The target is a fungal AP complex mu/sigma subunit domain-containing protein.

Target sequence: MISAFFIFNQKGEVLISRLYRTDLKRSIADVFRIQVISNSDVRSPIITLGSTSFFHVRVNNVYLMAVTKNNANAALVFEFIYKFMNIARSYFGKVDEESVRNNFVLIYELIDGKQPF

Starting minibinder sequence: SDELAAIAAIRILFIYLNVADNNPNDPKKRAEARASASSIYEKARPYMSPDFRRLAERIISDI

Backbone model:
């Protein structure tokens, strides 16, 4: 189960923020900025801090991040990210900062589960 | 570990998918990306769970 989903630009600014559970704070986005963007030596697609895991993928000039609690099935988390990319590409072509900024409403509808995934 | 090897392979497949997405009218680049992705998958396949194998194959089919 995904607890949160974020899209960041290459500077680490939050473009999209969706918290699915109340036990997470928006400030968890700072973990990504510090651990991935400020740390040029990050090679793992997963960062784990305590019971919280941060799955991230770079697409063009944005980062997609899914946050989970406890032992999530990593394949299913990356499948969520992949399905988002596919549907987003079908609606507005390229997944990049410009496309995200121009399509906020559609993106929130997709990640809120109101569209087919 | 086997799971980390699977995750690393998936990350590389996303890279090749991005190459294809950025070159929609270049069939040579898409074919090269697909071939490279398939090679990575064949090497990683023994370490993958059924869930990872299904994901990898779906990504490759979109390249």
């Amino acid at each position: 189960m995904i607890s949160a989903f974020f899209i960041f630009n290459q500077k680490g600014e939050v473009l999209i923020s969706r918290l699915y559970r109340t036990d997470l704070k928006r400030s968890i986005a700072d973990v990504f900025r510090i651990q991935v963007i400020s740390n040029s030596d990050v090679r793992s697609p997963i960062i784990t801090l305590g019971s919280t895991s941060f799955f991230h993928v770079r697409v063009n000039n944005v980062y997609l991040m899914a946050v989970t609690k406890n032992n999530a099935n990593a394949a299913l988390v990356f499948e969520f990210i992949y399905k988002f990319m596919n549907i987003a590409r079908s609606y507005f072509g390229k997944v990049d900062e410009e496309s995200v900024r121009n399509n906020f409403v559609l993106i929130y509808e997709l990640i809120d589960g109101k569209q087919p995934f | 570990s086997d799971e980390l090897a699977a995750i690393a392979a998936i990350r590389i497949l996303f890279i090749y998918l991005n190459v294809a997405d950025n070159n929609p009218n270049d069939p040579k680049k898409r074919a090269e990306a697909r071939a490279s992705a398939s090679s990575i998958y064949e090497k990683a396949r023994p370490y993958m769970s059924p869930d990872f194998r299904r994901l990898a194959e779906r990504i490759i089919s979109d390249i």

All structures and binding outcomes here are computed, and none has been measured.

## Candidate 1: D21R

With D21R, on the binder's first helix, the modelled interface improves. The aspartate forms a salt bridge with target R89. Arginine gives that up, but still lies against R89 and gains a hydrogen bond to target N86. The new bond may outweigh the cost of bringing like charges together. This candidate becomes the template, the design on which further changes are made.

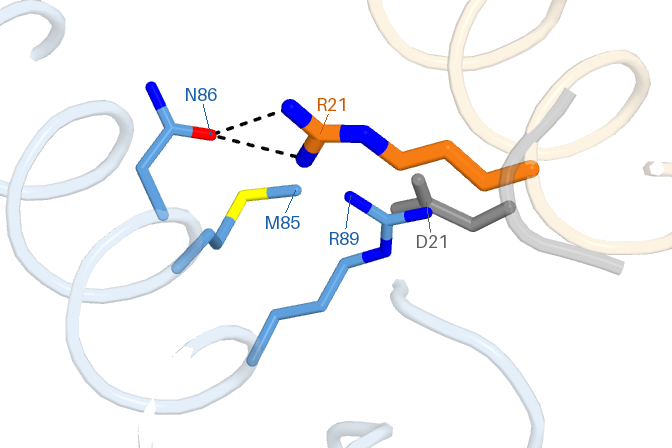
D21R beside target M85, N86 and R89, with the old side chain gray, the new one orange and target residues blue. In every panel, a dashed line is a polar contact in that particular model; some don't hold up in repeat predictions, and the text doesn't count them.

## Candidate 2: R34K

The predicted effect of R34K, on the second helix, is neutral. Neither arginine nor lysine makes a lasting contact with the target, and the charge is conserved, so the interface probably has little to respond to. The template keeps R34.

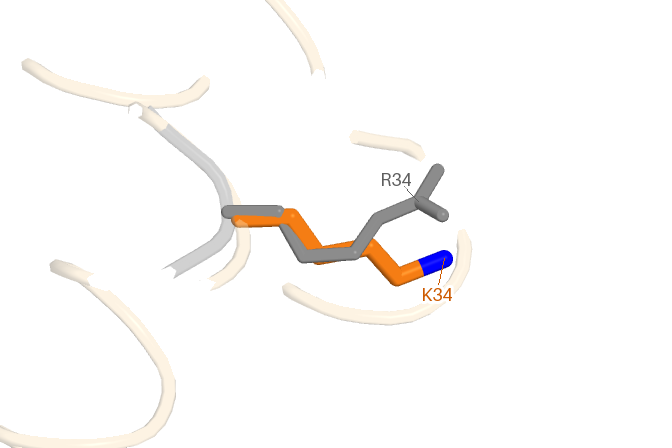
R34K, with no target residue near enough to be drawn.

## Candidate 3: F52E

F52E changes the third helix, and the modelled interface deteriorates sharply. The phenylalanine rests on target A74 and A75, whereas the glutamate version cannot be placed reliably on the target. Alanine methyl groups offer a carboxylate nothing in exchange for the water it would shed, which may be part of the problem.

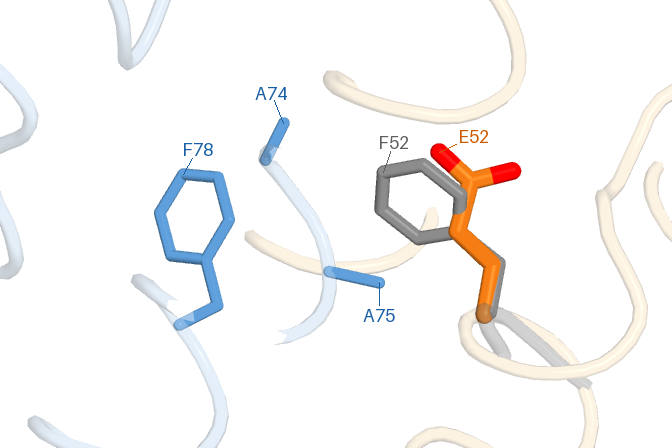
F52E overlaid on the template's pose, with target A74, A75 and F78.

## Candidate 4: R21M

Back on the first helix, R21M has a strongly negative predicted effect. Arginine lies along target R89 and hydrogen-bonds to target N86; with methionine, the binding mode becomes uncertain. Removing the repulsion is evidently not enough. Aspartate and arginine each find a polar partner here, which methionine is poorly equipped to do, and that may be the difference. R21 stays.

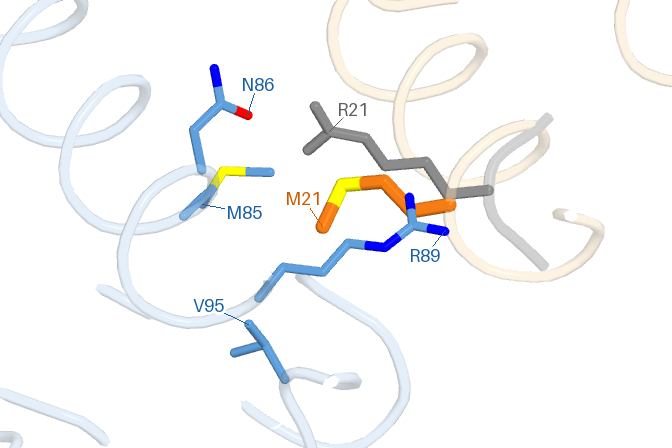
R21M among target M85, N86, R89 and V95.

## Candidate 5: R54Y

The modelled interface deteriorates badly with R54Y, on the third helix. The arginine only grazes target L76 and E79, yet the tyrosine candidate has no well-defined placement. A loose attraction to E79 could be lost, but such slight contacts do not explain so large an effect.

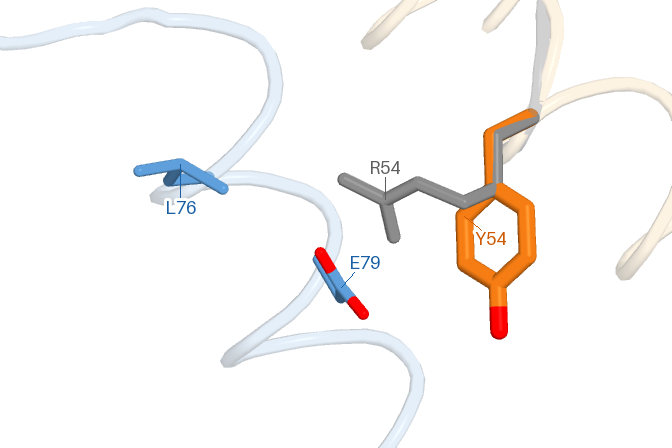
R54Y superimposed on the template's pose, near target L76 and E79.

## Candidate 6: F14Y

F14Y adds a hydroxyl to a ring on the first helix, and the predicted effect is strongly negative. The phenylalanine nestles among target V57, F78, Y82 and M85, while tyrosine yields no convincing complex. My reading is that this largely hydrophobic pocket lacks either the room or a polar partner for the hydroxyl.

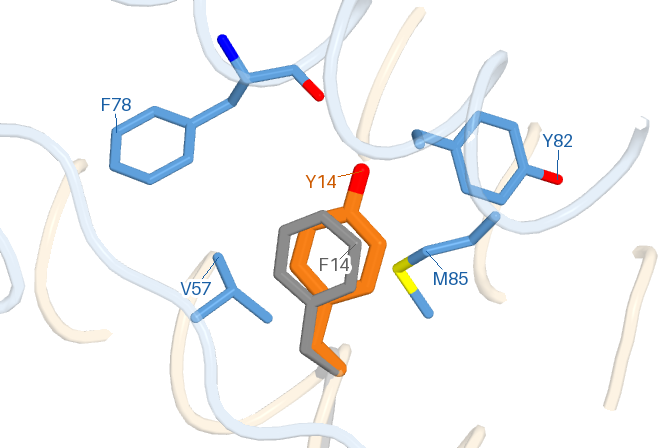
F14Y laid onto the template's pose, amid target V57, F78, Y82 and M85.

## Candidate 7: L55V

For L55V, on the third helix, the predicted effect is negative. Leucine fits against target F78, E79 and Y82, and with valine the binder's position is no longer clear. Valine is still hydrophobic, but it is shorter and branches next to the backbone, so it probably fills the space less well. It is also less comfortable in a helix.

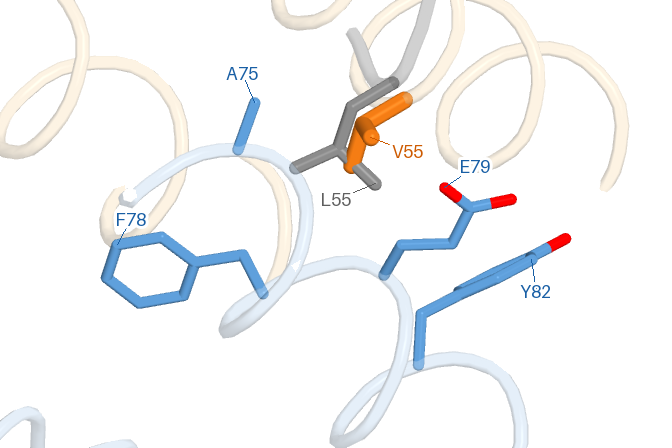
L55V facing target A75, F78, E79 and Y82.

## Candidate 8: R11N

On the first helix, R11N makes the modelled interface deteriorate severely. The arginine leans on target P45 and hydrogen-bonds to the backbone of target R43. No dependable arrangement emerges for asparagine. Its amide can form hydrogen bonds too, but it is uncharged and much shorter, and either loss could matter.

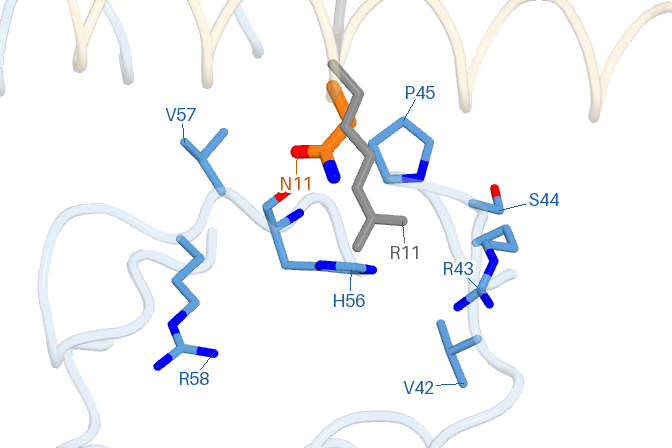
R11N with target V42 to P45 and H56 to R58.

## Candidate 9: D62I

D62I, near the end of the third helix, has a large negative predicted effect. The aspartate hydrogen-bonds to target Y82, which an isoleucine side chain cannot do, and the candidate finds no settled position. This suggests that a well-placed polar group is worth more here than extra hydrophobic surface.

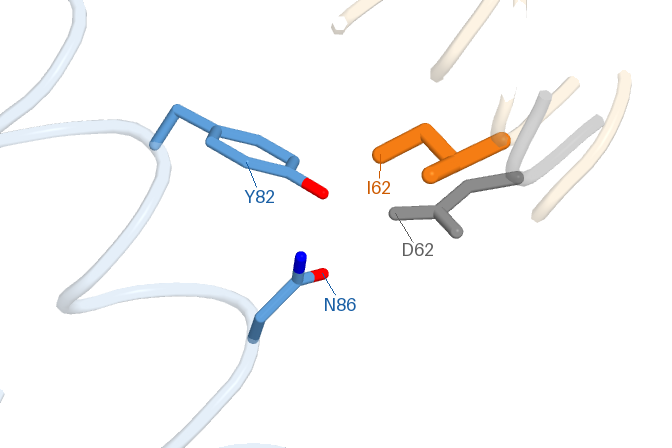
D62I next to target Y82 and N86.

## Candidate 10: N18V

The modelled interface improves with N18V, on the first helix. In the template, asparagine hydrogen-bonds to the backbone of target R58. Valine loses that bond and only brushes target V59, N60 and M85. A small nonpolar group may be cheaper to shield from water than an amide, though these light contacts do not establish the reason. The template now carries D21R+N18V.

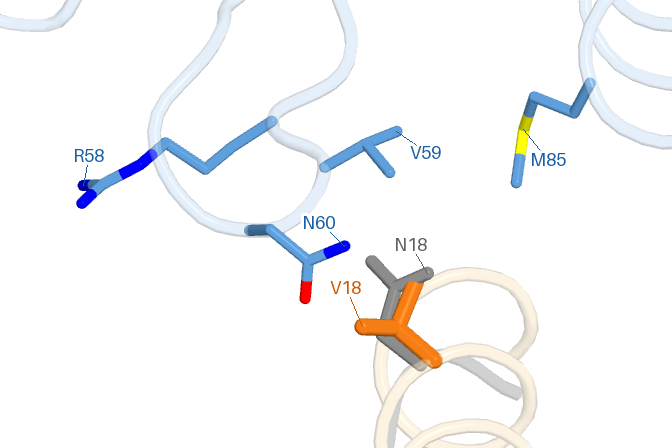
N18V alongside target R58, V59, N60 and M85.

## Candidate 11: D62E

D62E lengthens the acid at the end of the third helix by a methylene, and the modelled interface deteriorates steeply. Aspartate still hydrogen-bonds to target Y82 in the template, but glutamate leaves the docking unresolved. As both isoleucine and glutamate fare poorly, the position seems to depend on aspartate's particular reach and geometry; charge alone does not suffice.

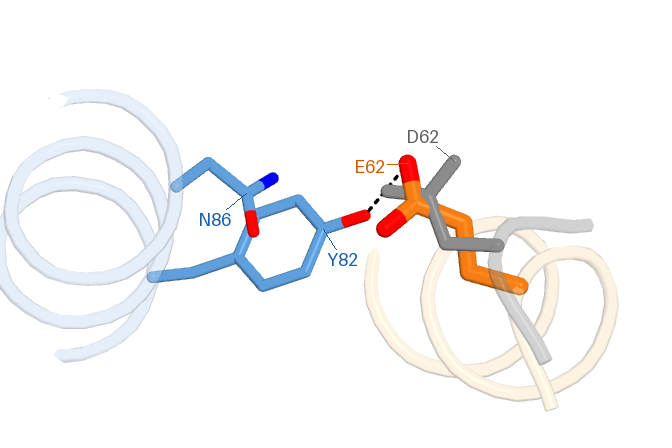
D62E shown with target Y82 and N86.

## Candidate 12: L55F

The predicted effect of L55F, on the third helix, is strongly negative. Where leucine sits against target F78, E79 and Y82, phenylalanine gives no trustworthy fit. Aromatic neighbours might seem to invite another ring, but a larger, rigid side chain may crowd them. Together with valine, this points to a site that selects for shape.

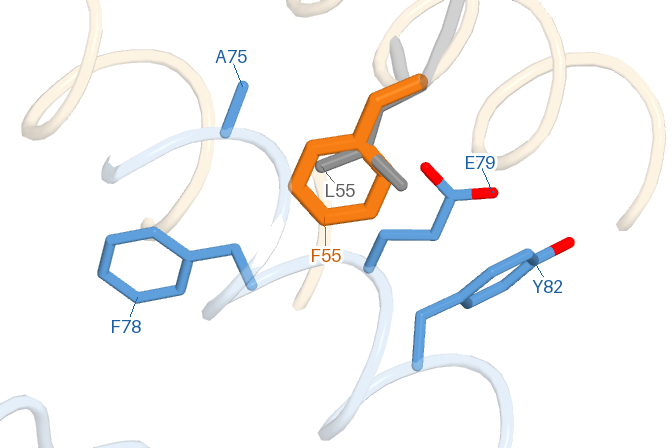
L55F overlaid on the template's pose, with target A75, F78, E79 and Y82.

## Candidate 13: R11E

R11E reverses a charge on the first helix, with a heavily negative predicted effect. In the current template, arginine's only steady contact is with target P45, and glutamate keeps it, so the contacts do not account for the loss. One possibility is that nearby backbone carbonyls on the target favor a hydrogen-bond donor and disfavor an acid.

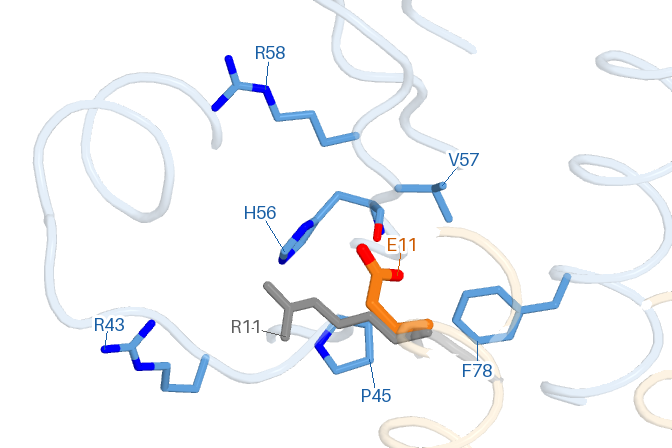
R11E surrounded by target R43, P45, H56, V57, R58 and F78.

## Candidate 14: F52M

With F52M in the third helix, the modelled interface deteriorates greatly. The ring covers target A74 and A75, and with methionine the complex is poorly defined. Since a nonpolar replacement suffers as well as glutamate, hydrophobicity alone seems insufficient. A broad, rigid face may cover these small residues better than a flexible chain.

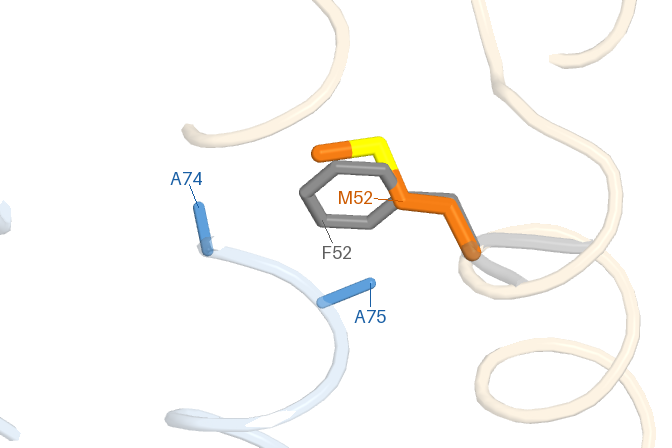
F52M placed on the template's pose, beside target A74 and A75.

## Candidate 15: L55A

L55A trims a third-helix side chain to a methyl group, and the predicted effect is sharply negative. Leucine spans target F78, E79 and Y82, while the alanine candidate has no clear seat on the target. It presumably leaves a gap, consistent with the milder loss for the intermediate-sized valine.

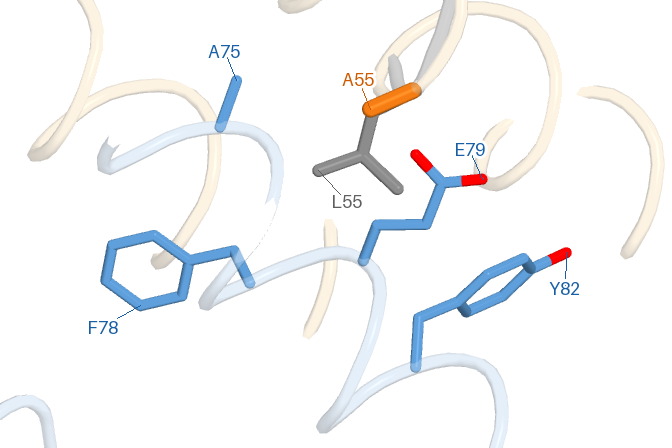
L55A superimposed on the template's pose, near target A75, F78, E79 and Y82.

## Candidate 16: R11K

R11K exchanges one basic residue for another on the first helix, and the modelled interface improves greatly. Arginine simply rests on target P45. Lysine lies against target P45, H56 and F78, hydrogen-bonds to the backbones of P45 and H56, and also bonds to the H56 side chain. Binder L4 and A8 now meet target P45 as well.

Lysine's compact ammonium group probably fits a cluster of acceptors that arginine's broad guanidinium cannot enter, letting the helix settle closer. That would also explain the other variants: asparagine is too short, and glutamate cannot donate these bonds. R11K joins the template.

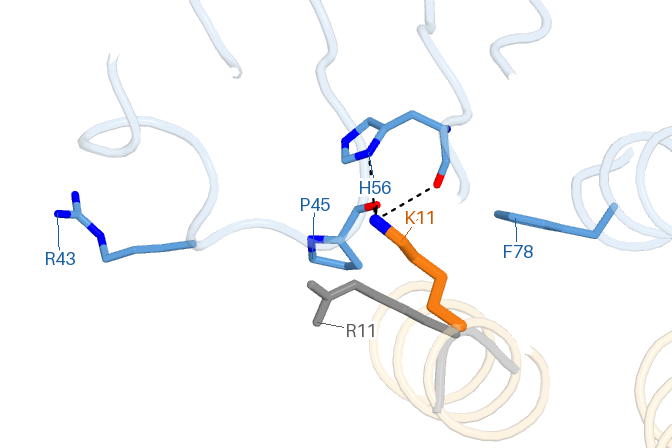
R11K among target R43, P45, H56 and F78.

## Candidate 17: L55Q

L55Q, on the third helix, has a strongly negative predicted effect. Leucine still contacts target F78, E79 and Y82, and with glutamine no reliable binding mode appears. Glutamine is of broadly similar size, but it has a different shape and would put a polar amide against aromatic rings. The template keeps L55.

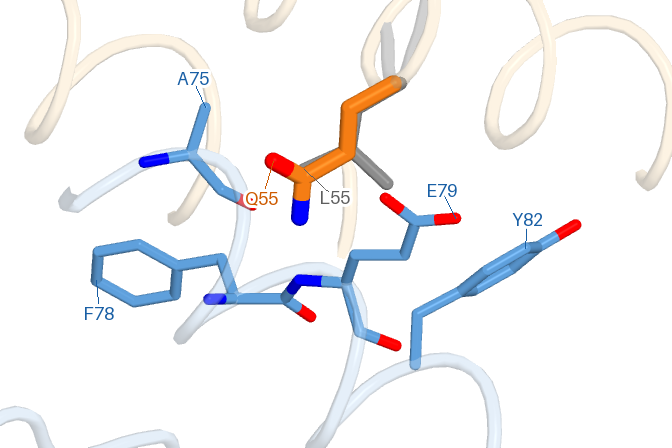
L55Q laid onto the template's pose, facing target A75, F78, E79 and Y82.

## What the predictions favor

The best design carries R11K+N18V+D21R. Its modelled interface is confidently placed and greatly improved over the starting one.

Final sequence: SDELAAIAAIKILFIYLVVARNNPNDPKKRAEARASASSIYEKARPYMSPDFRRLAERIISDI

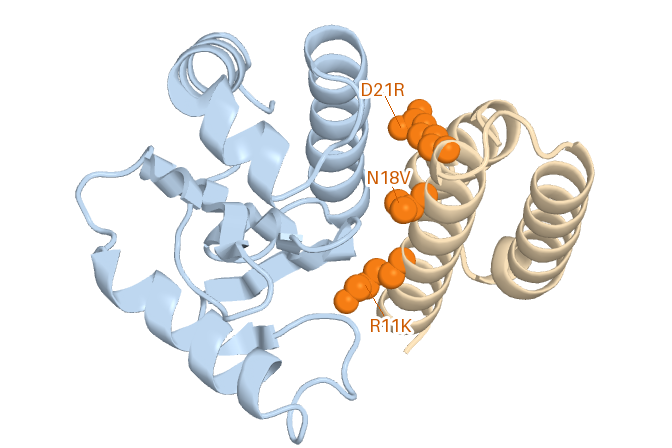
The whole final complex, with the target pale blue, the binder pale orange and side chains that differ from the start as orange spheres.

The predictions favor a binder whose first and third helices fit closely around target F78 and Y82. In this hydrophobic core, they prefer phenylalanine at binder positions 14 and 52 and leucine at 55, where smaller, larger and polar replacements all lose ground. Binder I7, I10, L17 and I59 add packing, while binder N22, D51 and R58 make polar contacts with target N60, N73 and E79, respectively. None of these supporting positions is tested by a change.

Around the core, the predictions favor polar side chains of the right reach: lysine at binder position 11 for target P45 and H56, arginine at 21 for target N86, and aspartate at 62 for target Y82. Valine is preferred to asparagine at binder position 18, and arginine to tyrosine at 54, for less obvious reasons. They argue against polar groups in the core and against hydrophobic replacements at 21 and 62. Nor should a conservative change be assumed harmless: F14Y and D62E have strongly negative predicted effects, while that of R11K is strongly positive.